Side-chain edits in an antibody Fv against an ABM domain protein

The target is an ABM domain-containing protein from Chloroflexota: MYLIRRTYKTKPYEAVNVAKLVKEQADMYTSIGHRSECRVYYNNGTNPGDLNRVYLEWTAEVFDNPSRDGNEIPKEIMELGAKYRPLLDTENGASNWIEFWTILD

The starting Fv, numbered sequentially along each chain, is: VH: QLQLQESGPGLVKPSETLTLTCTVSGGSVSSSGYAWVWIRQPPGKGLEWIGHITSSEITNYNPSLKSRVTVSVDTSKNQFSLKLNSVAATDTALYYCARMHYPSKGTGIDIWGQGTLVTVSS VL: QSALTQPASVSGSPGQSITISCTGTSSDIGAYNAVSWYQQHPGKAPELMIYKVSNRPSGVSDRFSGSKSGNTASLTISGLQAEDEADYYCSSYDTNFYVVFGGGTKLTVL

Folding the sequences together gives this model.
């Protein structure tokens, strides 16, 4: 069992707006069977943690992204991406990335 | 507890623009996870999806109508609206506003307004 | 955006079971588990009876059940009662996320 996490770096004050759009997009991927049910969260305040982050997580049994070759991506998925992409922080390296974590036990 | 109420004219002349408004109570049009839907039913006929809009303003329209239709949201009034241009007699129908869970397609349209009859007549 | 195909009418006697079919294509019913069924009494708004092929909303009798096989969905009503007399519509999404309805089926309880 793996935990898969995509992290988005957002511009200041945009994390909540990005989180809402990412959640809608992720739920659409789940609804068409491409991905298990996802969790999305952002930091509302912090000690010395990272601000301006959105986290999208789901679990999978295998490293499988079966979806994109030859498959039609619904226009709504692309439109949601276009809405949040300008809200990401691109000035200090990658604005988003994906991680694959092994769940113990 | 969430309720939807259609409002607008009952009679519209051919070639004019039909505007209908749906007022949402007991909830918010801004809530994520929902789409706000317009459906119509000509007298004695079946249901036809017109289009819908989400709180993120993602729209989708029936391709047979999309050149004439606009759906919009007014969050300050907690309303969403239908604009149908250049109406003809074939646009005479009972018009429903409704809610569906979105993007969780497959949960169906779970809350419907009462419907408002619009007659297109000269 | 083809409509889904339903029989124009079905009938049954009180206590019987009946089934209403809803046939689409591989680009709608065949593509997703997104079939919904609506009951509409005369002069009333439609009411959601079944969603996601086979799920009932809270408050809907377990006499109503749904299924699909390939491109055809079915609504089964067991133990027919007089109040089941209504129009029934199926609905699904297609691969463009358009909402499609069936033409409706009038159920008569004899």
């Amino acid at each position: 069992m793996y935990l898969i996490r995509r992290t988005y770096k957002t511009k200041p004050y945009e994390a909540v707006n990005v989180a809402k759009l990412v959640k809608e997009q992720a739920d659409m991927y789940t609804s068409i069977g491409h991905r298990s049910e996802c969790r999305v969260y952002y930091n509302n305040g912090t000690n010395p943690g990272d601000l301006n982050r959105v986290y999208l997580e789901w679990t999978a049994e295998v490293f499988d992204n079966p979806s994109r070759d030859g498959n039609e991506i619904p226009k709504e998925i692309m439109e949601l991406g276009a809405k949040y992409r300008p809200l990401l922080d691109t000035e200090n390296g990658a604005s988003n990335w994906i991680e694959f974590w092994t769940i113990l036990d | 507890q969430l309720q939807l109420q259609e409002s607008g004219p009952g009679l519209v002349k051919p070639s004019e623009t039909l505007t209908l408004t749906c007022t949402v109570s007991g909830g918010s049009v801004s809530s994520s996870g929902y789409a706000w839907v317009w459906i119509r039913q000509p007298p004695g006929k079946g249901l036809e999806w017109i289009g819908h809009i989400t709180s993120s303003e993602i729209t989708n329209y029936n391709p047979s109508l999309k050149s004439r239709v606009t759906v919009s949201v007014d969050t300050s009034k907690n309303q969403f609206s239908l604009k149908l241009n250049s109406v003809a007699a074939t646009d005479t129908a009972l018009y429903y506003c409704a809610r569906m869970h979105y993007p969780s397609k497959g949960t169906g349209i779970d809350i419907w307004g009462q419907g408002t009859l619009v007659t297109v007549s000269s | 955006q083809s409509a889904l195909t339903q029989p124009a009418s079905v009938s049954g006697s009180p206590g019987q079971s009946i089934t209403i079919s809803c046939t689409g294509t591989s680009s709608d019913i065949g593509a997703y588990n997104a079939v919904s069924w609506y009951q509409q009494h005369p002069g009333k708004a439609p009411e959601l009876m079944i969603y996601k092929v086979s799920n009932r909303p809270s408050g809907v009798s377990d006499r109503f059940s749904g299924s699909k096989s390939g491109n055809t969905a079915s609504l089964t009503i067991s133990g027919l009662q007089a109040e089941d007399e209504a129009d029934y519509y199926c609905s699904s999404y297609d691969t463009n996320f358009y909402v499609v309805f069936g033409g409706g089926t009038k159920l008569t309880v004899l």

All structures and binding effects here are computed, and only experiments could confirm them.

Round one tries VH K105R on the starting design, our first template. This CDR-H3 lysine rests against target Ser31. Predicted affinity is about the same, so the template stays. Arginine finds no lasting partner, which suggests the lysine's contact contributes little.

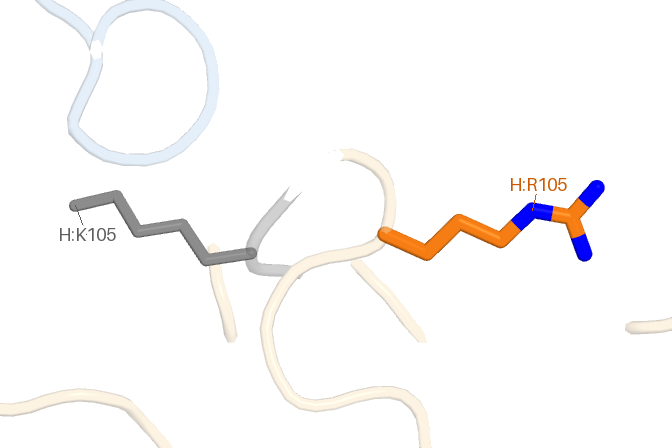
VH K105R, with the old side chain gray and the new one orange; target residues, otherwise blue, are too distant to appear. Dashes in these pictures mark polar contacts in a single prediction; the discussion ignores those that don't recur across predictions.

Round two makes VL Y32K in CDR-L1, where tyrosine lies against target Ile32. The predicted effect is neutral, and the edit is not kept. Lysine still meets Ile32, probably through its hydrocarbon stem, so the ring seems dispensable.

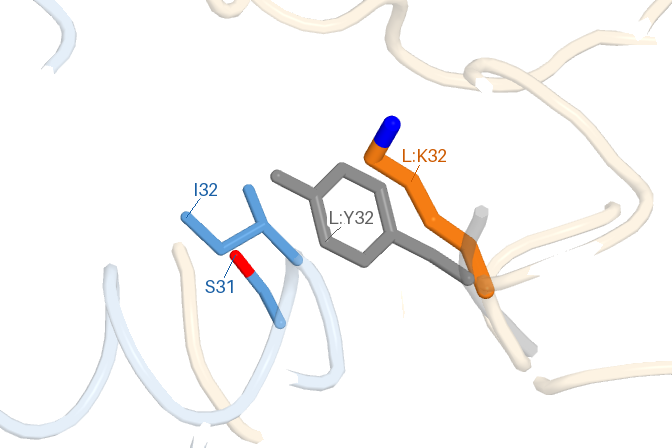
VL Y32K beside target Ser31 and Ile32.

Round three combines VH I58D/Y102K. In CDR-H2, Ile58 sits against target Glu76, Glu79, Leu80 and Lys83, while Tyr102 in CDR-H3 covers target Glu24 and Met28. Predicted affinity is lower. The variant cannot be placed reliably on the target. Replacing two largely nonpolar side chains with charges plausibly costs packing, but their effects cannot be separated.

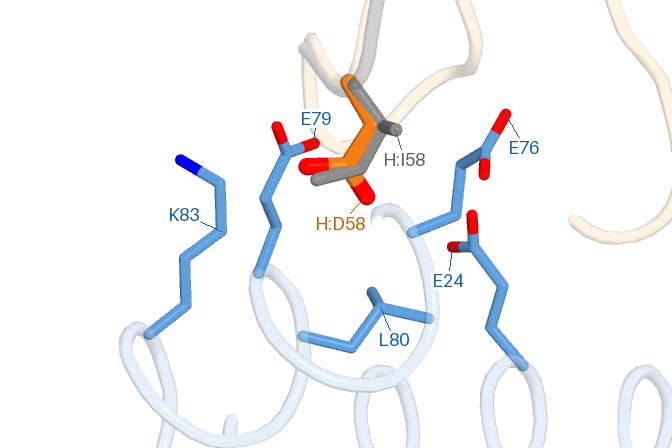
VH I58D overlaid on the template's pose, with target Glu24, Glu76, Glu79, Leu80 and Lys83.

Round four, VL F97V, changes a CDR-L3 ring that touches target Met28, Ile32, Pro74 and Glu76. The predicted effect is negative. No dependable binding geometry emerges, but valine is probably too short to span this mostly hydrophobic patch.

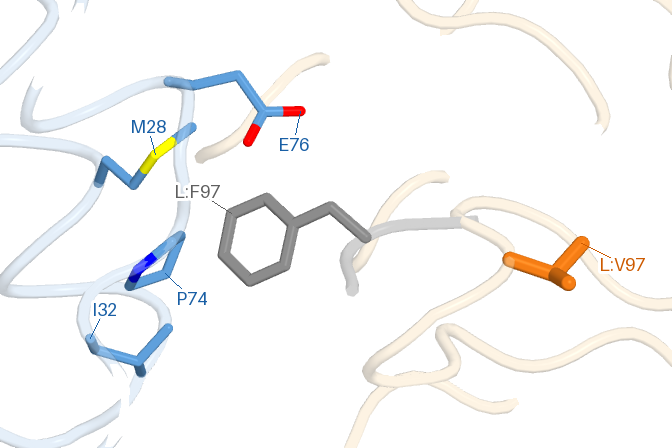
VL F97V overlaid on the template's pose, with target Met28, Ile32, Pro74 and Glu76.

Next door, round five tests VL N96W, where asparagine only grazes target Glu72 and Glu76. This gives lower predicted affinity. The modelled complex is uncertain, though a bulky indole may be hard to accommodate at this polar edge.

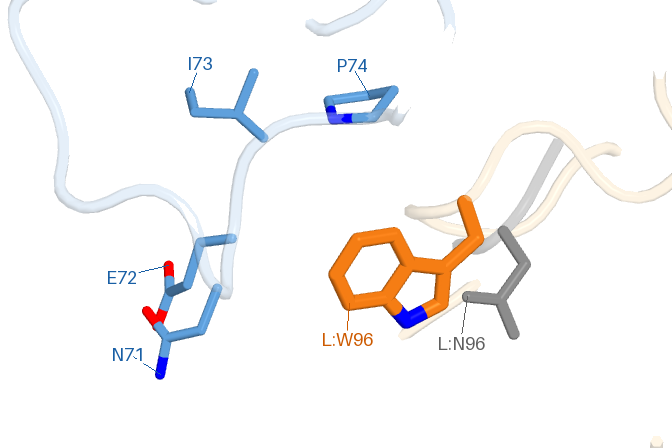
VL N96W near target Asn71, Glu72, Ile73 and Pro74.

Round six pairs VH T54Q/P103T. Thr54 in CDR-H2 brushes target Glu24. Pro103 in CDR-H3 contacts target Glu24, Asp27 and Met28, and its backbone hydrogen-bonds to target Ser31. Together the edits have a negative predicted effect. Without a trustworthy structure, the cause remains open.

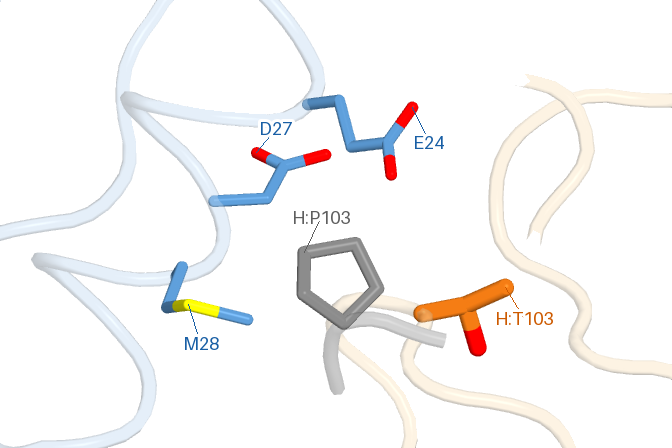
VH P103T overlaid on the template's pose, with target Glu24, Asp27 and Met28.

Round seven makes VH T54R alone, replacing the same threonine near target Glu24. Predicted affinity is much higher, and this variant becomes the template. Arginine lies along target Met28 and Glu76 and forms a salt bridge with the latter. The Fv shifts, gaining hydrogen bonds from VH His52 to target Glu76 and from VH Ser55 to target Glu24, while VH Pro103 leaves Glu24 and Met28. A long, positive side chain likely suits this acidic surface.

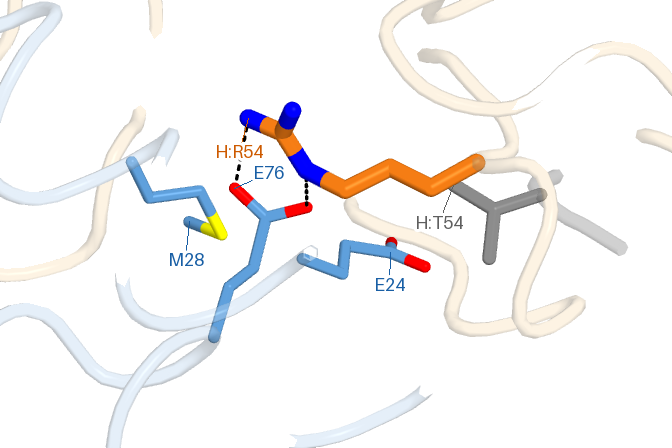
VH T54R with target Glu24, Met28 and Glu76.

Round eight tries VH Y102R/VL S27E. The tyrosine now hydrogen-bonds to target Glu24 and rests on Glu24, Asp27 and Met28, whereas the CDR-L1 serine has no stable target contact. The predicted effect is strongly negative. Neither new residue engages the target, and CDR-L1 loses hydrogen bonds to target Ile32 and His34. Removing the tyrosine is the likelier cause, although this round does not isolate it.

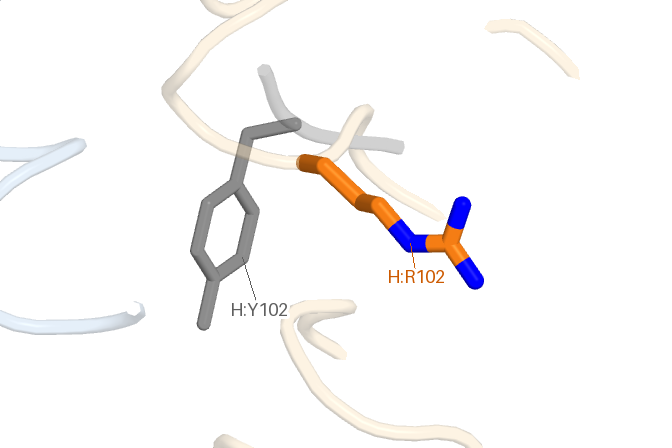
VH Y102R, with no target residue near enough to draw.

Round nine applies VH P103T by itself. In this template, proline leans only on target Asp27. Predicted affinity is higher, so the edit joins VH T54R. Threonine lightly touches target Thr30 and Ser31, and neighbouring VH Ser104 gains contact with target Glu37. Releasing proline's backbone constraint may let the loop settle. The same edit belonged to the unfavorable pair in round six, so its value may depend on VH residue 54.

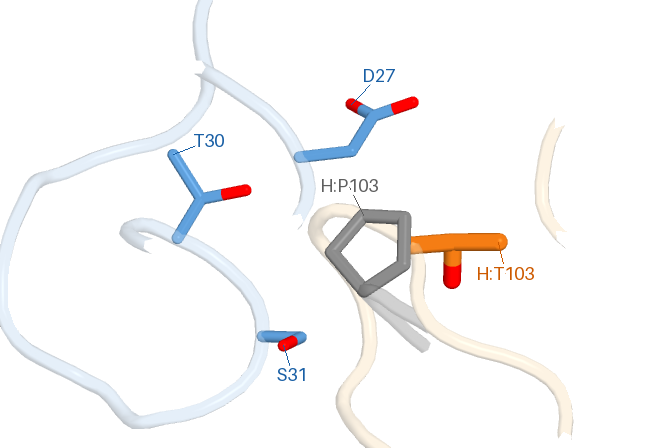
VH P103T with target Asp27, Thr30 and Ser31.

Round ten combines VH I58E/K105H. The isoleucine still meets target Glu76, Glu79, Leu80 and Lys83, and the lysine now has no persistent partner. The result is much lower predicted affinity. The new contacts are uncertain, but glutamate could be repelled by the two target glutamates. That would fit round three, although both rounds include a second edit.

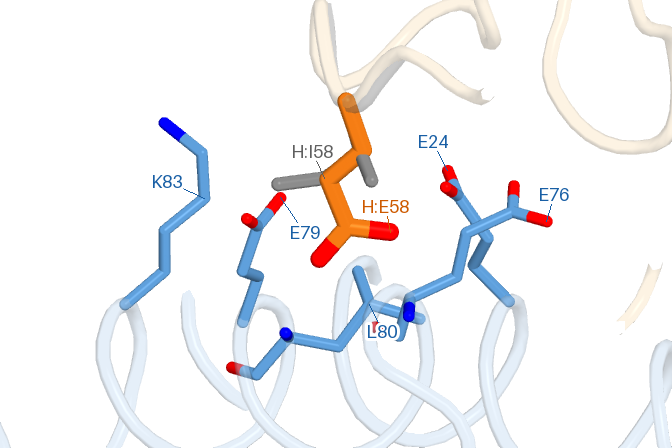
VH I58E overlaid on the template's pose, with target Glu24, Glu76, Glu79, Leu80 and Lys83.

Round eleven, VH Y102H, changes only the ring lying across target Glu24, Asp27 and Met28. Its predicted effect is large and negative. Histidine merely skims target Asp27, Met28 and Ser31. Like arginine earlier, it apparently cannot reproduce tyrosine's broad aromatic packing.

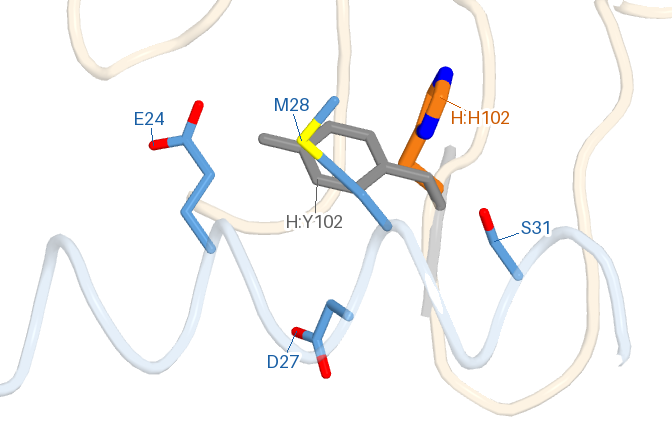
VH Y102H with target Glu24, Asp27, Met28 and Ser31.

Round twelve makes VH G106M in CDR-H3, where glycine just reaches target Ser31. Predicted affinity is essentially unchanged, and the template keeps glycine. VL Lys52 gains a hydrogen bond to the backbone of target Thr30, but methionine holds no contact, so its bulk seems unused.

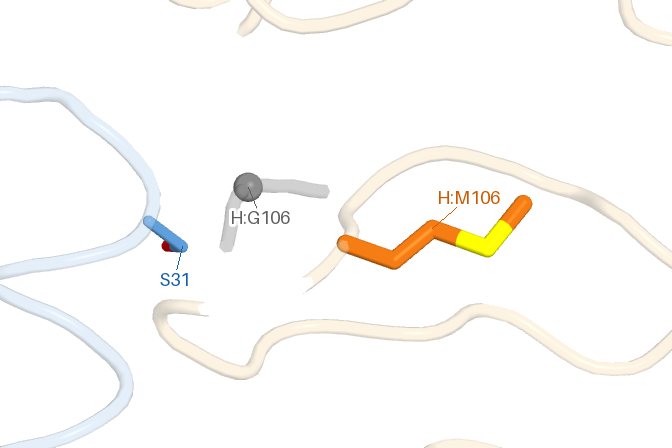
VH G106M near target Ser31.

Round thirteen pairs VH S56F/VL Y32M. The CDR-H2 serine hydrogen-bonds to target Glu24 through both backbone and side chain, and the tyrosine touches target Ile32 and His34. The predicted effect is positive, and both edits enter the template. Phenylalanine spreads over target Lys20, Leu21, Glu24 and Lys83, methionine retains the Ile32 contact, and VH Tyr102 gains a hydrogen bond to Glu24. Added nonpolar burial may outweigh the serine's lost bonds, though neither edit can be credited alone.

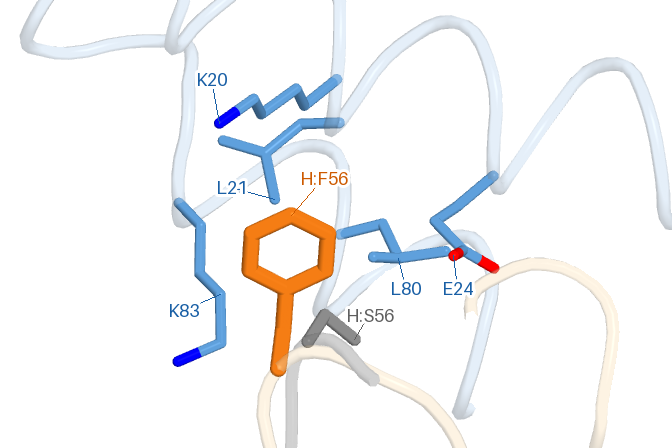
VH S56F with target Lys20, Leu21, Glu24, Leu80 and Lys83.

Round fourteen tests VH S55D/VL N96H. This CDR-H2 serine sits against target Glu24 and hydrogen-bonds to it, while the asparagine now brushes target Pro74. Predicted affinity is far lower. No reliable arrangement is found. Aspartate beside Glu24 would bring like charges together, but the histidine may also contribute.

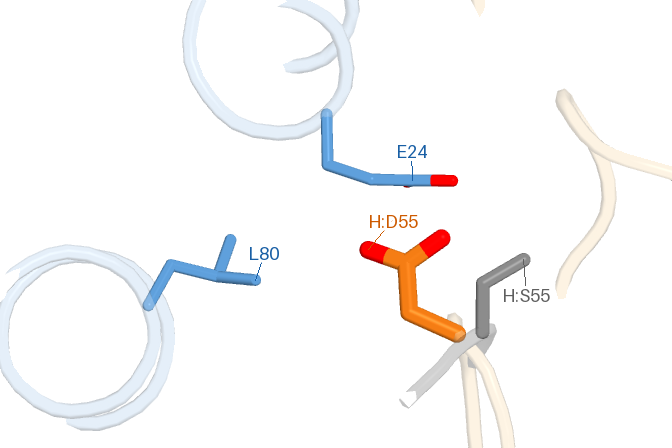
VH S55D overlaid on the template's pose, with target Glu24 and Leu80.

Round fifteen makes VL F97L, where the ring contacts target Met28, Ile32 and Pro74. The edit has a strongly negative predicted effect. Leucine keeps Ile32 and Pro74 but misses Met28. VH Ser55 also loses target Glu24, and VH Tyr102 loses target Asp27. As with valine, hydrophobicity without the ring's reach seems insufficient.

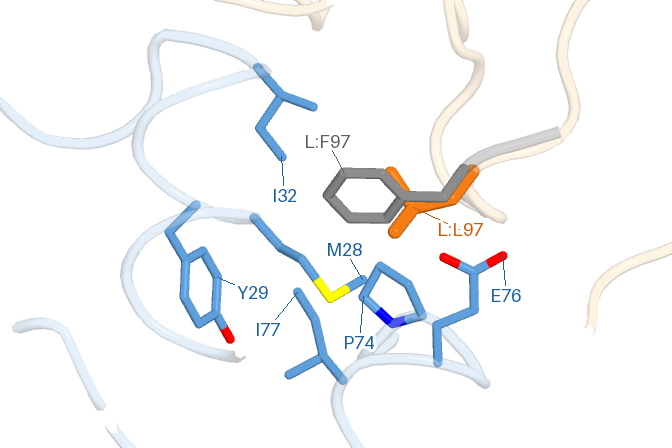
VL F97L with target Met28, Tyr29, Ile32, Pro74, Glu76 and Ile77.

The best design of the series carries VH T54R/S56F/P103T and VL Y32M, with much higher predicted affinity than the start: VH: QLQLQESGPGLVKPSETLTLTCTVSGGSVSSSGYAWVWIRQPPGKGLEWIGHIRSFEITNYNPSLKSRVTVSVDTSKNQFSLKLNSVAATDTALYYCARMHYTSKGTGIDIWGQGTLVTVSS VL: QSALTQPASVSGSPGQSITISCTGTSSDIGAMNAVSWYQQHPGKAPELMIYKVSNRPSGVSDRFSGSKSGNTASLTISGLQAEDEADYYCSSYDTNFYVVFGGGTKLTVL

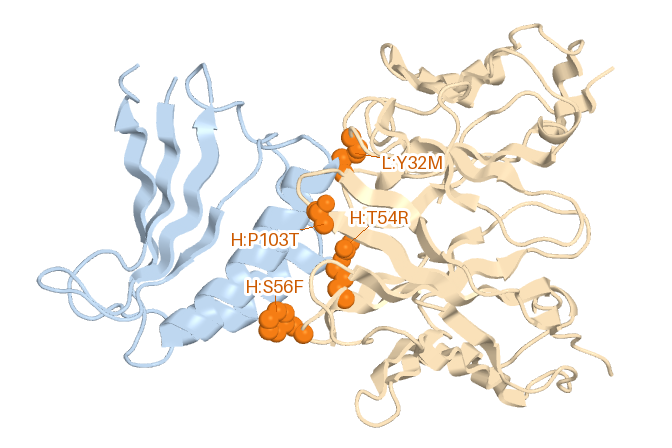
The final complex, with the target pale blue, the binder pale orange and side chains that differ from the start as orange spheres.

Against this target, the predictions favor a binder that covers the nonpolar parts of its helices and complements their glutamates. Target Glu76 takes a long cation, VH Arg54, supported by hydrogen bonds from VH His52 and Asn60. Target Glu24 takes neutral donors, VH Ser55 and Tyr102. Large aromatic rings at VH 102 and VL 97 are favored around target Met28. On the evidence of paired edits, hydrophobic side chains also suit VH 56 and 58. Threonine is preferred to proline at VH 103 once VH Arg54 is present, while VL 32 and VH 105 and 106 tolerate some change.

The predictions argue against smaller side chains at VH 102 or VL 97, against tryptophan at VL 96 and, less certainly, against acids at VH 55 or 58, where they would face the target's own glutamates.